# Interface mutations in a helical minibinder against HmoA

The target was HmoA, a heme-degrading monooxygenase from Actinomycetes, and the sequence used may represent a single domain of it. The site combined a stretch of beta strand with neighbouring loops and helices.

Target sequence: MADTQVFRVMLRMQILPGKEQEFERVWYSVADVVGENPANVGQWLSKSAEEEGVYYIMSDWADEAGFRAFERSDAHVEHRKKLHPYRSHGTMTTQHVVFDLGRERLEARR

Starting binder, 92 residues: VQRQIRRLEREYDQVGEGLVAVERQRMRGDITAAQTLAALRALYAAARQVLADAKALMARYGKQPRAGRQLDALIDQLQNAHELIKEAMREQ

Computed backbone of the complex, before any changes:
Amino acid sequence: MADTQVFRVMLRMQILPGKEQEFERVWYSVADVVGENPANVGQWLSKSAEEEGVYYIMSDWADEAGFRAFERSDAHVEHRKKLHPYRSHGTMTTQHVVFDLGRERLEARR
Amino acid sequence: VQRQIRRLEREYDQVGEGLVAVERQRMRGDITAAQTLAALRALYAAARQVLADAKALMARYGKQPRAGRQLDALIDQLQNAHELIKEAMREQ
């Protein structure tokens, strides 16, 4: 039960006009930096349906401590350097996942 | 200190929105290179001021865990914005 409370990080980012496709390609190309971390349980890139040039990166972590260790790591510093040239500004929010019915539903259908 | 941090976060957002607006206008051909440079210089000055204010708050309140984390992230974001605007100015 305690091991199922995922810590979620959501970044909302405005991508510079004209840089959207390159950003998507670069994000995918460096995603393994995050995904190879043992504390990472998932990550997603979404393009806003409402706001031009706005993207969301969602990442799920086994716990907050695991995310904070990654956040302080050299791997995170290098990962951030690859992505920063594309974004004019952004915000980060953090959440504790209370229910995850999507993952549970997909597993049941398999 | 949370009110002060939120104000600086809003100012950072405004700088970012300003940069996007300038870039869109430039791409559309709606403003000249001289007008673009003037707008970028104003954004650069604004970003520098917000960065200085964030560093001042960090010096005073950075030992508080929440405020320290918020200000560390904000300073990093402002340093990135500063470099982006500077590079855009060079391209004019």

All structures and binding changes here came from computation, and nothing was measured at the bench.

In the starting model, helix 1 of the binder lay against the target's Q14, L16, P17, E52 and H89, while helix 3 met the target's R80, H84 and P85 and also reached L16. Each mutant was made from, and compared with, the working design, meaning the best sequence up to that point.

## R24H

Predicted affinity for the target fell sharply following R24H, with the starting design as reference. On helix 1, R24 had rested against the target's P17 and hydrogen bonded to the backbone of its E52. Histidine is shorter and mostly neutral, so it probably could not span that distance, although the mutant could not be placed reliably enough to tell.

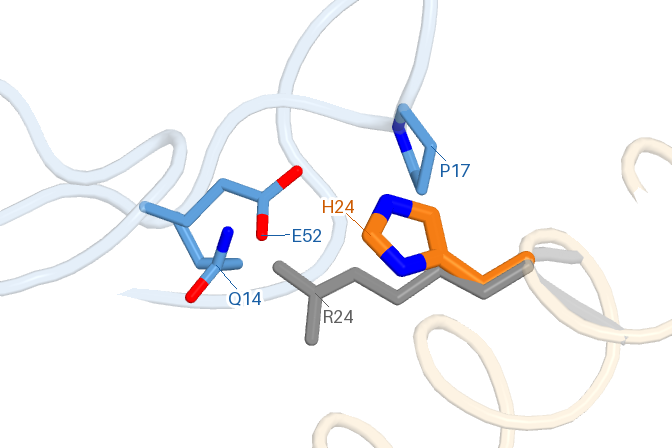
R24H overlaid on the earlier pose, with the old side chain gray, the new one orange, and target residues Q14, P17 and E52 blue. In every panel, a dashed line is a polar contact in that particular model; the text follows the consensus of the predictions, so the two can differ.

## D76R

So, D76R versus the working design: the mutant was predicted to bind far more weakly. D76, on helix 3, had formed a salt bridge with the target's R80. Reversing the charge would turn that attraction into repulsion, a plausible reason why no convincing complex emerged.

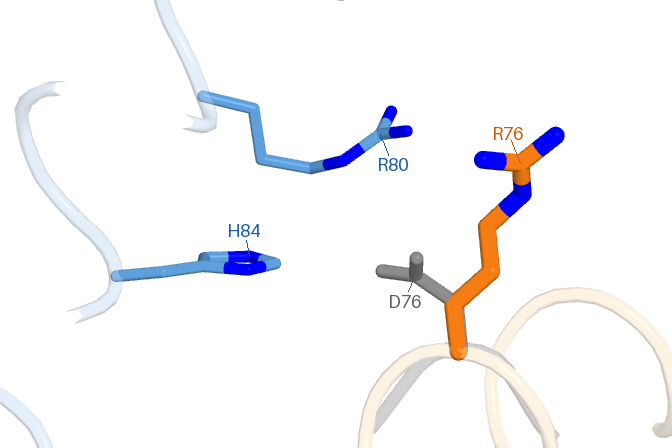
D76R superimposed on the earlier pose, beside target R80 and H84.

## Q77R

Q77R in the binder: likely a much poorer binder than the working design, by prediction. Q77 on helix 3 had only grazed the target's R87 and G90. The mutant's binding mode was uncertain, but a longer, positive side chain may have been a bad match for the space beside R87.

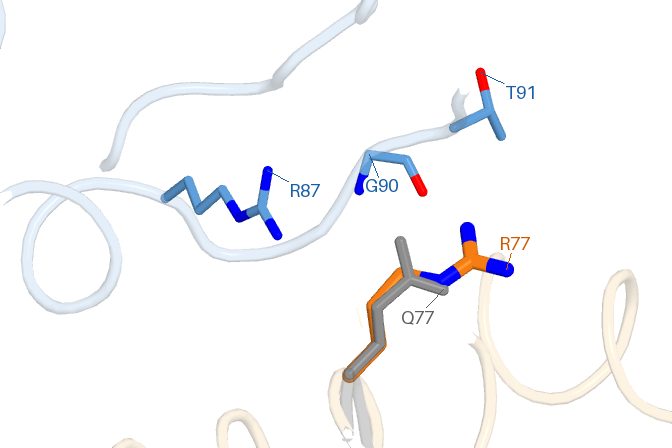
Q77R laid onto the earlier pose, near target R87, G90 and T91.

## L84W

In this model, L84W appeared to leave the binder much worse at binding the target. L84 on helix 3 had made hydrophobic contact with the target's L16 and P85. Tryptophan is hydrophobic too, so bulk was the likelier problem, though there was no dependable structure to confirm a clash.

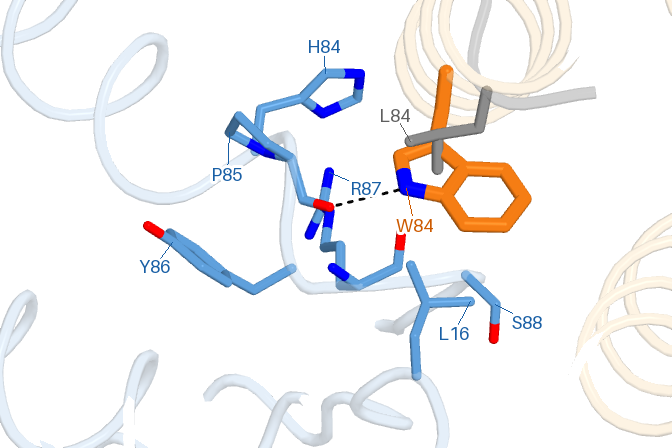
L84W with target L16 and the stretch from H84 to S88.

## R24L

Honestly, the R24L mutant looked like a big step backward in the prediction, and its position on the target was unresolved. Leucine might still cover the target's P17, but its side chain cannot hydrogen bond to the backbone of E52. Together with R24H, this suggested that the position needed arginine's long reach and polar tip.

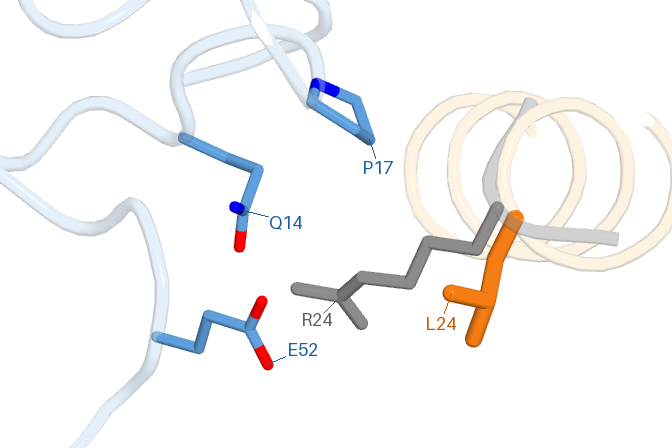
R24L overlaid on the earlier pose, with target Q14, P17 and E52.

## G16Q

Under G16Q, computed affinity for the target went down steeply. The binder's G16, on helix 1, had sat at the edge of contact with the target's S88 and H89. Glycine lets a helix approach a strand closely, and glutamine may have held them apart. The model gave no trustworthy arrangement for the mutant.

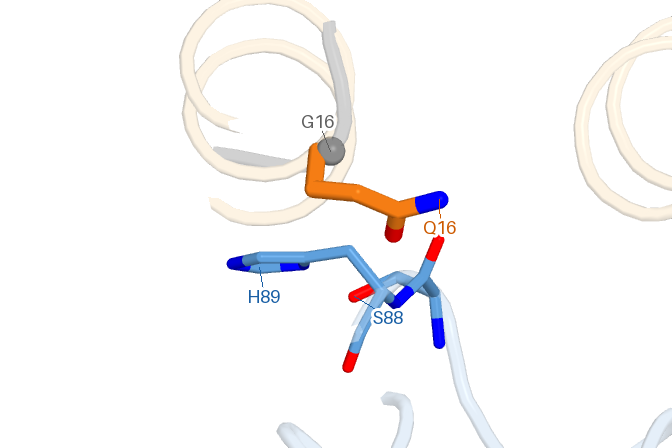
G16Q placed on the earlier pose, next to target S88 and H89.

## L19D

Relative to the working design, modelled affinity decreased greatly following L19D. L19 on helix 1 had leaned on the target's L16, and the mutant had no well-defined fit. Burying a carboxylate against leucine strips away its water without offering a partner, which probably accounted for the loss.

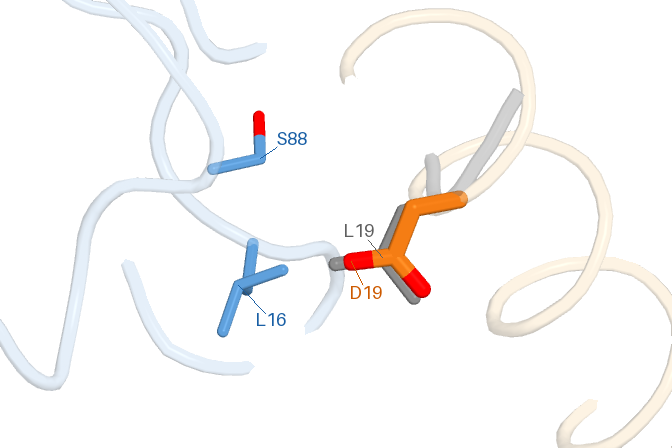
L19D superimposed on the earlier pose, with target L16 and S88.

## D13T

So, D13T against the working design: the mutant was expected to bind far more weakly. D13 on helix 1 had only brushed the target's H89, and the threonine version could not be positioned with confidence. The contacts did not explain so large a drop.

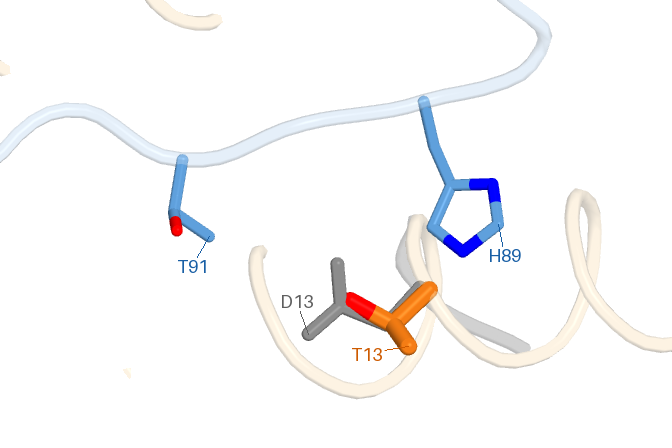
D13T laid onto the earlier pose, near target H89 and T91.

## L84P

L84P in the binder: a much poorer predicted binder than the working design. No reliable complex was obtained. Proline removed the leucine that had met the target's L16 and P85 and, lacking a backbone NH, may also have distorted helix 3.

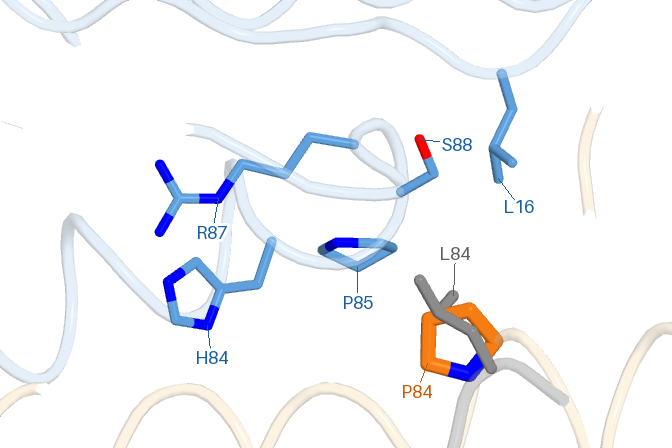
L84P overlaid on the earlier pose, with target L16, H84, P85, R87 and S88.

## E17N

In the model, E17N appeared to leave the binder far worse at engaging the target. E17 on helix 1 had lain against the target's H89 and hydrogen bonded to it. The shorter, uncharged asparagine may have failed to reach the ring, but its placement was too uncertain to say. The starting sequence remained the working design.

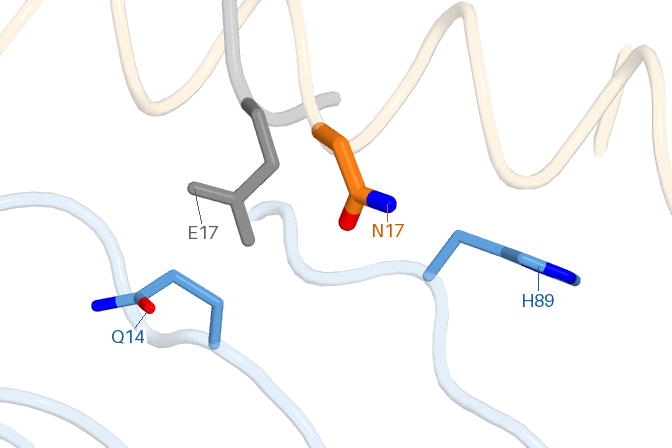
E17N alongside target Q14 and H89.

## D13V

Honestly, the D13V mutant looked like an improvement in predicted binding. Where aspartate had skimmed the target's H89, valine lightly touched both H89 and T91, and the binder's R24 settled against the target's E52.

A small nonpolar group may have suited this strand surface better than a polar one. Losing the charge was not enough by itself, since the similarly shaped threonine had fared badly, and such light contacts left the size of that gap unexplained. D13V was carried forward.

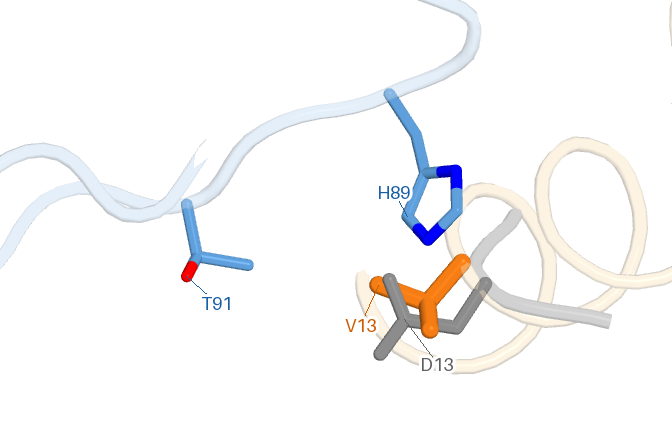
D13V beside target H89 and T91.

## A73F

Under A73F, predicted affinity for the target went up. A73 on helix 3 had made no consistent contact, whereas phenylalanine reached the target's L11, T91 and M92. The ring probably helped by covering a largely nonpolar strand patch that alanine was too small to reach. The binder's R24 lost its recent packing against the target's E52, but A73F joined D13V in the working design.

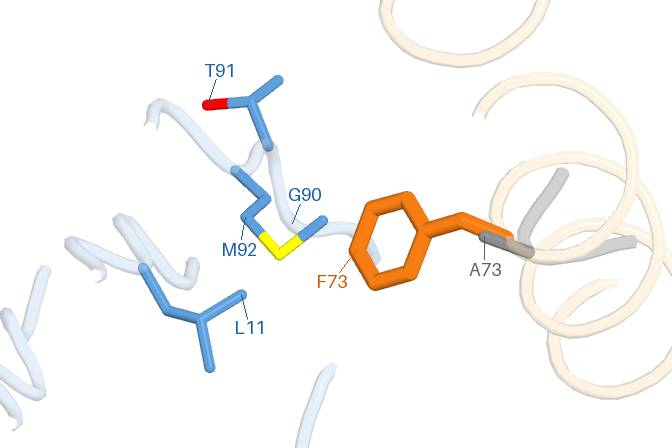
A73F with target L11, G90, T91 and M92.

## E23M

Computed affinity was roughly maintained following E23M, with the working design as reference. E23 on helix 1 had rested on the target's P17, and methionine touched L16 as well. Meanwhile, the binder's L19 lost its contact with L16, R24 regained its packing on the target's E52, and N80 gained a hydrogen bond to the target's R87 backbone. Methionine seemed mostly to take over a job that L19 already did, and the mutation was not kept.

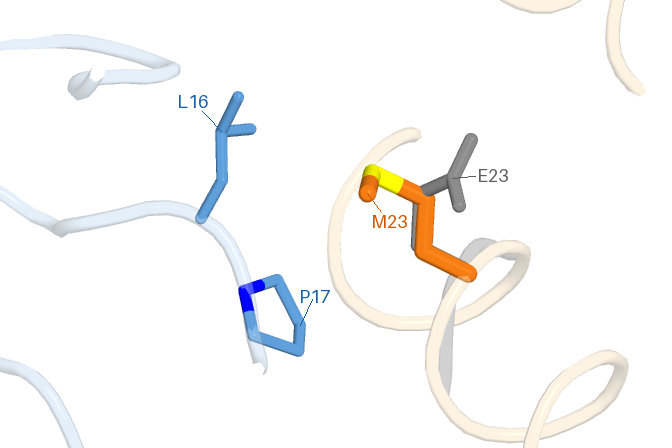
E23M next to target L16 and P17.

## L84E

So, L84E versus the working design: the mutant bound more weakly in the prediction. Glutamate kept leucine's contact with the target's P85 but lost the one with L16. With tryptophan and proline also unfavourable, this position appeared to prefer a medium-sized, nonpolar, helix-friendly residue. L84 stayed.

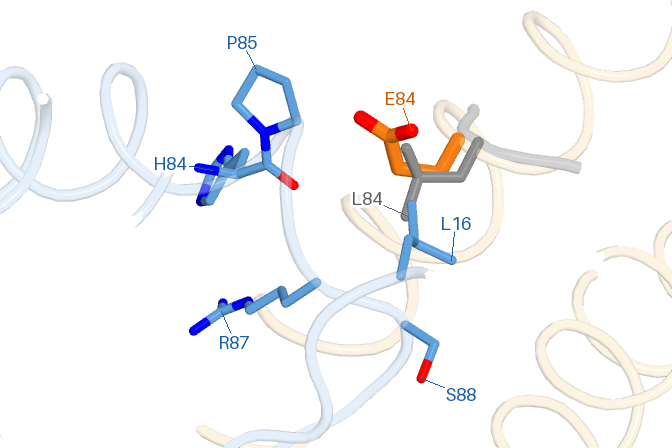
L84E among target L16, H84, P85, R87 and S88.

## A81H

A81H in the binder: likely on par with the working design, as modelled. A81 on helix 3 had scarcely reached the target's S88, while histidine hydrogen bonded to its backbone. However, the binder's Q77 lost a hydrogen bond that it had by then formed with the target's G90 backbone. The gain and loss may have cancelled, and alanine was retained.

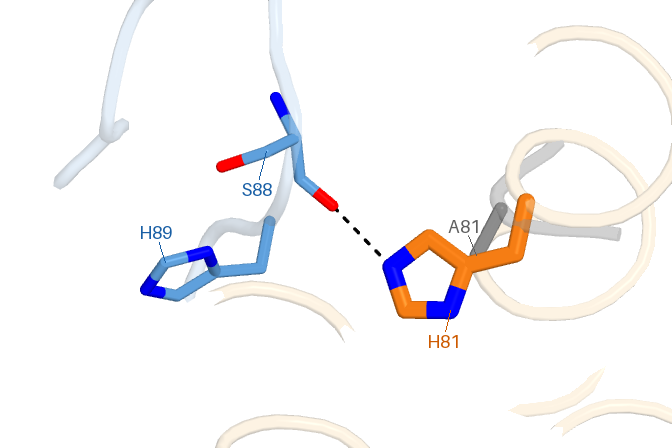
A81H near target S88 and H89.

## Q77N

In this model, Q77N appeared to leave the binder better at binding the target. Asparagine preserved glutamine's hydrogen bond to the target's G90 backbone and added another to R87. The same amide on a shorter stem seemed to fit between these partners, consistent with the poor showing of the long, positive arginine here. Q77N was carried forward with D13V and A73F.

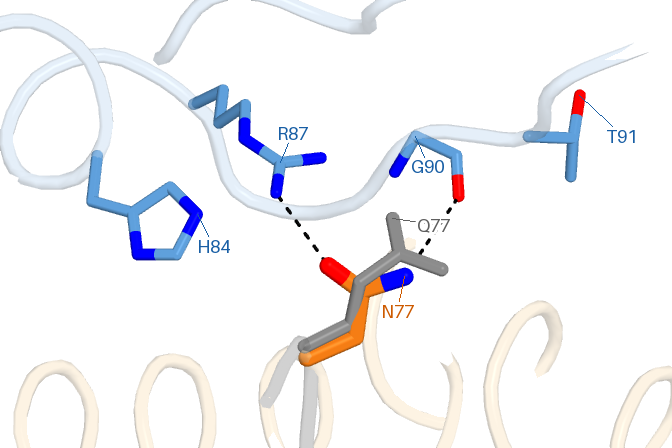
Q77N with target H84, R87, G90 and T91.

## Y12Q

Honestly, the Y12Q mutant looked like a wash for predicted affinity. In the working design, Y12 on helix 1 lay against the target's H89 and hydrogen bonded to the G90 backbone, whereas glutamine only grazed those residues.

New contacts on helix 3 may have compensated. The binder's D72 formed a salt bridge with target R80, F73 pressed against target G90, and D76 hydrogen bonded to target H84. The mutation was not adopted.

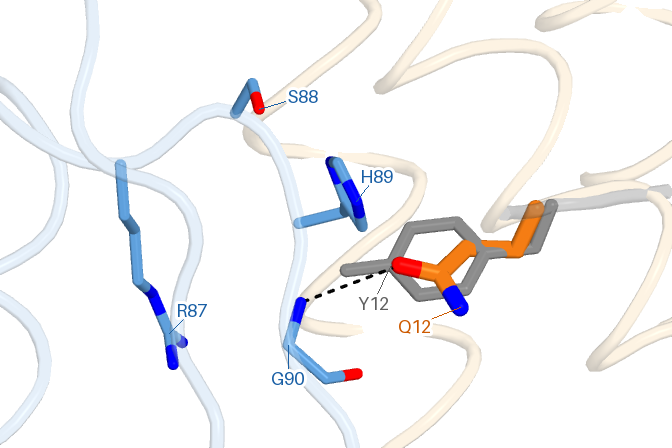
Y12Q beside target R87, S88, H89 and G90.

## Y12F

Under Y12F, modelled affinity for the target went down. Phenylalanine still covered the target's H89 but had no hydroxyl to bond with the G90 backbone, and the binder's N77 lost its own hydrogen bond to G90. Contacts gained from binder F73 to target G90, D76 to H84, and N80 to the R87 backbone did not make up the difference.

The missing hydroxyl could not be the whole explanation, because Y12Q also lacked it. That mutant had kept the N77 bond to G90 and gained a salt bridge, which may be why it held up. Y12 was retained.

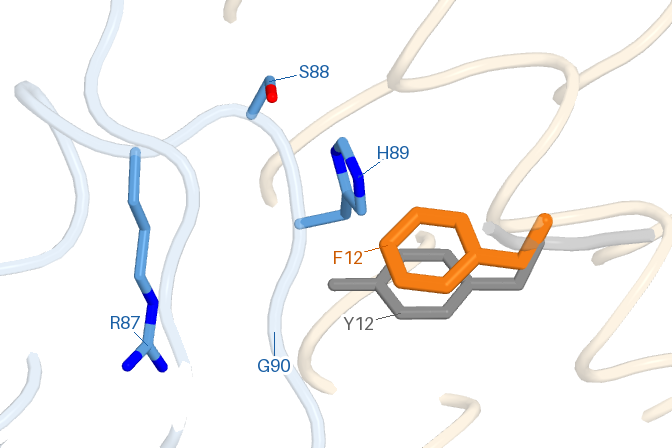
Y12F beside target R87, S88, H89 and G90.

## The resulting design: D13V, A73F and Q77N

The best design carried D13V, A73F and Q77N. It was predicted to bind far better than the start, and its interface was modelled with confidence.

Final sequence: VQRQIRRLEREYVQVGEGLVAVERQRMRGDITAAQTLAALRALYAAARQVLADAKALMARYGKQPRAGRQLDFLIDNLQNAHELIKEAMREQ

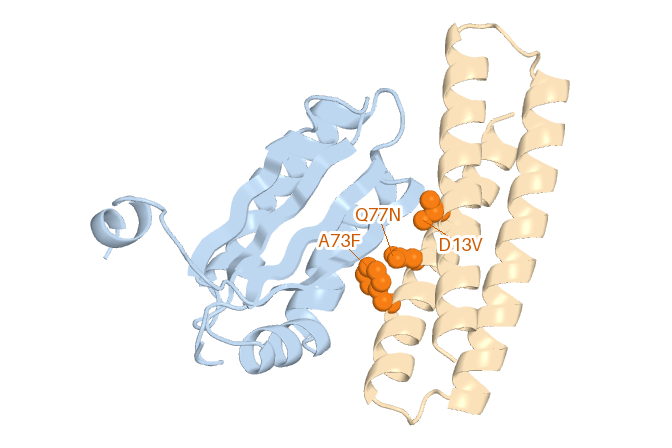
The final complex, with the target pale blue, the binder pale orange, and the side chains from D13V, A73F and Q77N as orange spheres.

## What this target wants from a binder

Along the target's strands, the predictions favored nonpolar cover combined with hydrogen bonds to the backbone. That meant valine at binder position 13 against H89, phenylalanine at 73 over L11, T91 and M92, and a short amide at 77 linking R87 and G90. Tyrosine at 12 reached H89 and G90, and glutamine was tolerated in its place, while phenylalanine was worse.

Around the target's loops and helices, they favored leucines at binder positions 19 and 84 facing L16 and P85, arginine at 24 reaching the E52 backbone, and aspartate at 76 paired with R80. The binder's V20, M27 and N80 also sat in the interface but were never varied. Binder E17 seemed worth keeping, although its contact with the target's H89 was absent from the final model.

The changes to avoid in the binder were added bulk at 16, aspartate or threonine at 13, acidic residues at 19 or 84, tryptophan or proline at 84, shorter side chains at 17 or 24, and arginine at 76 or 77, where the target already presented arginines. New contacts that displaced existing ones, as with E23M and A81H, brought no predicted gain.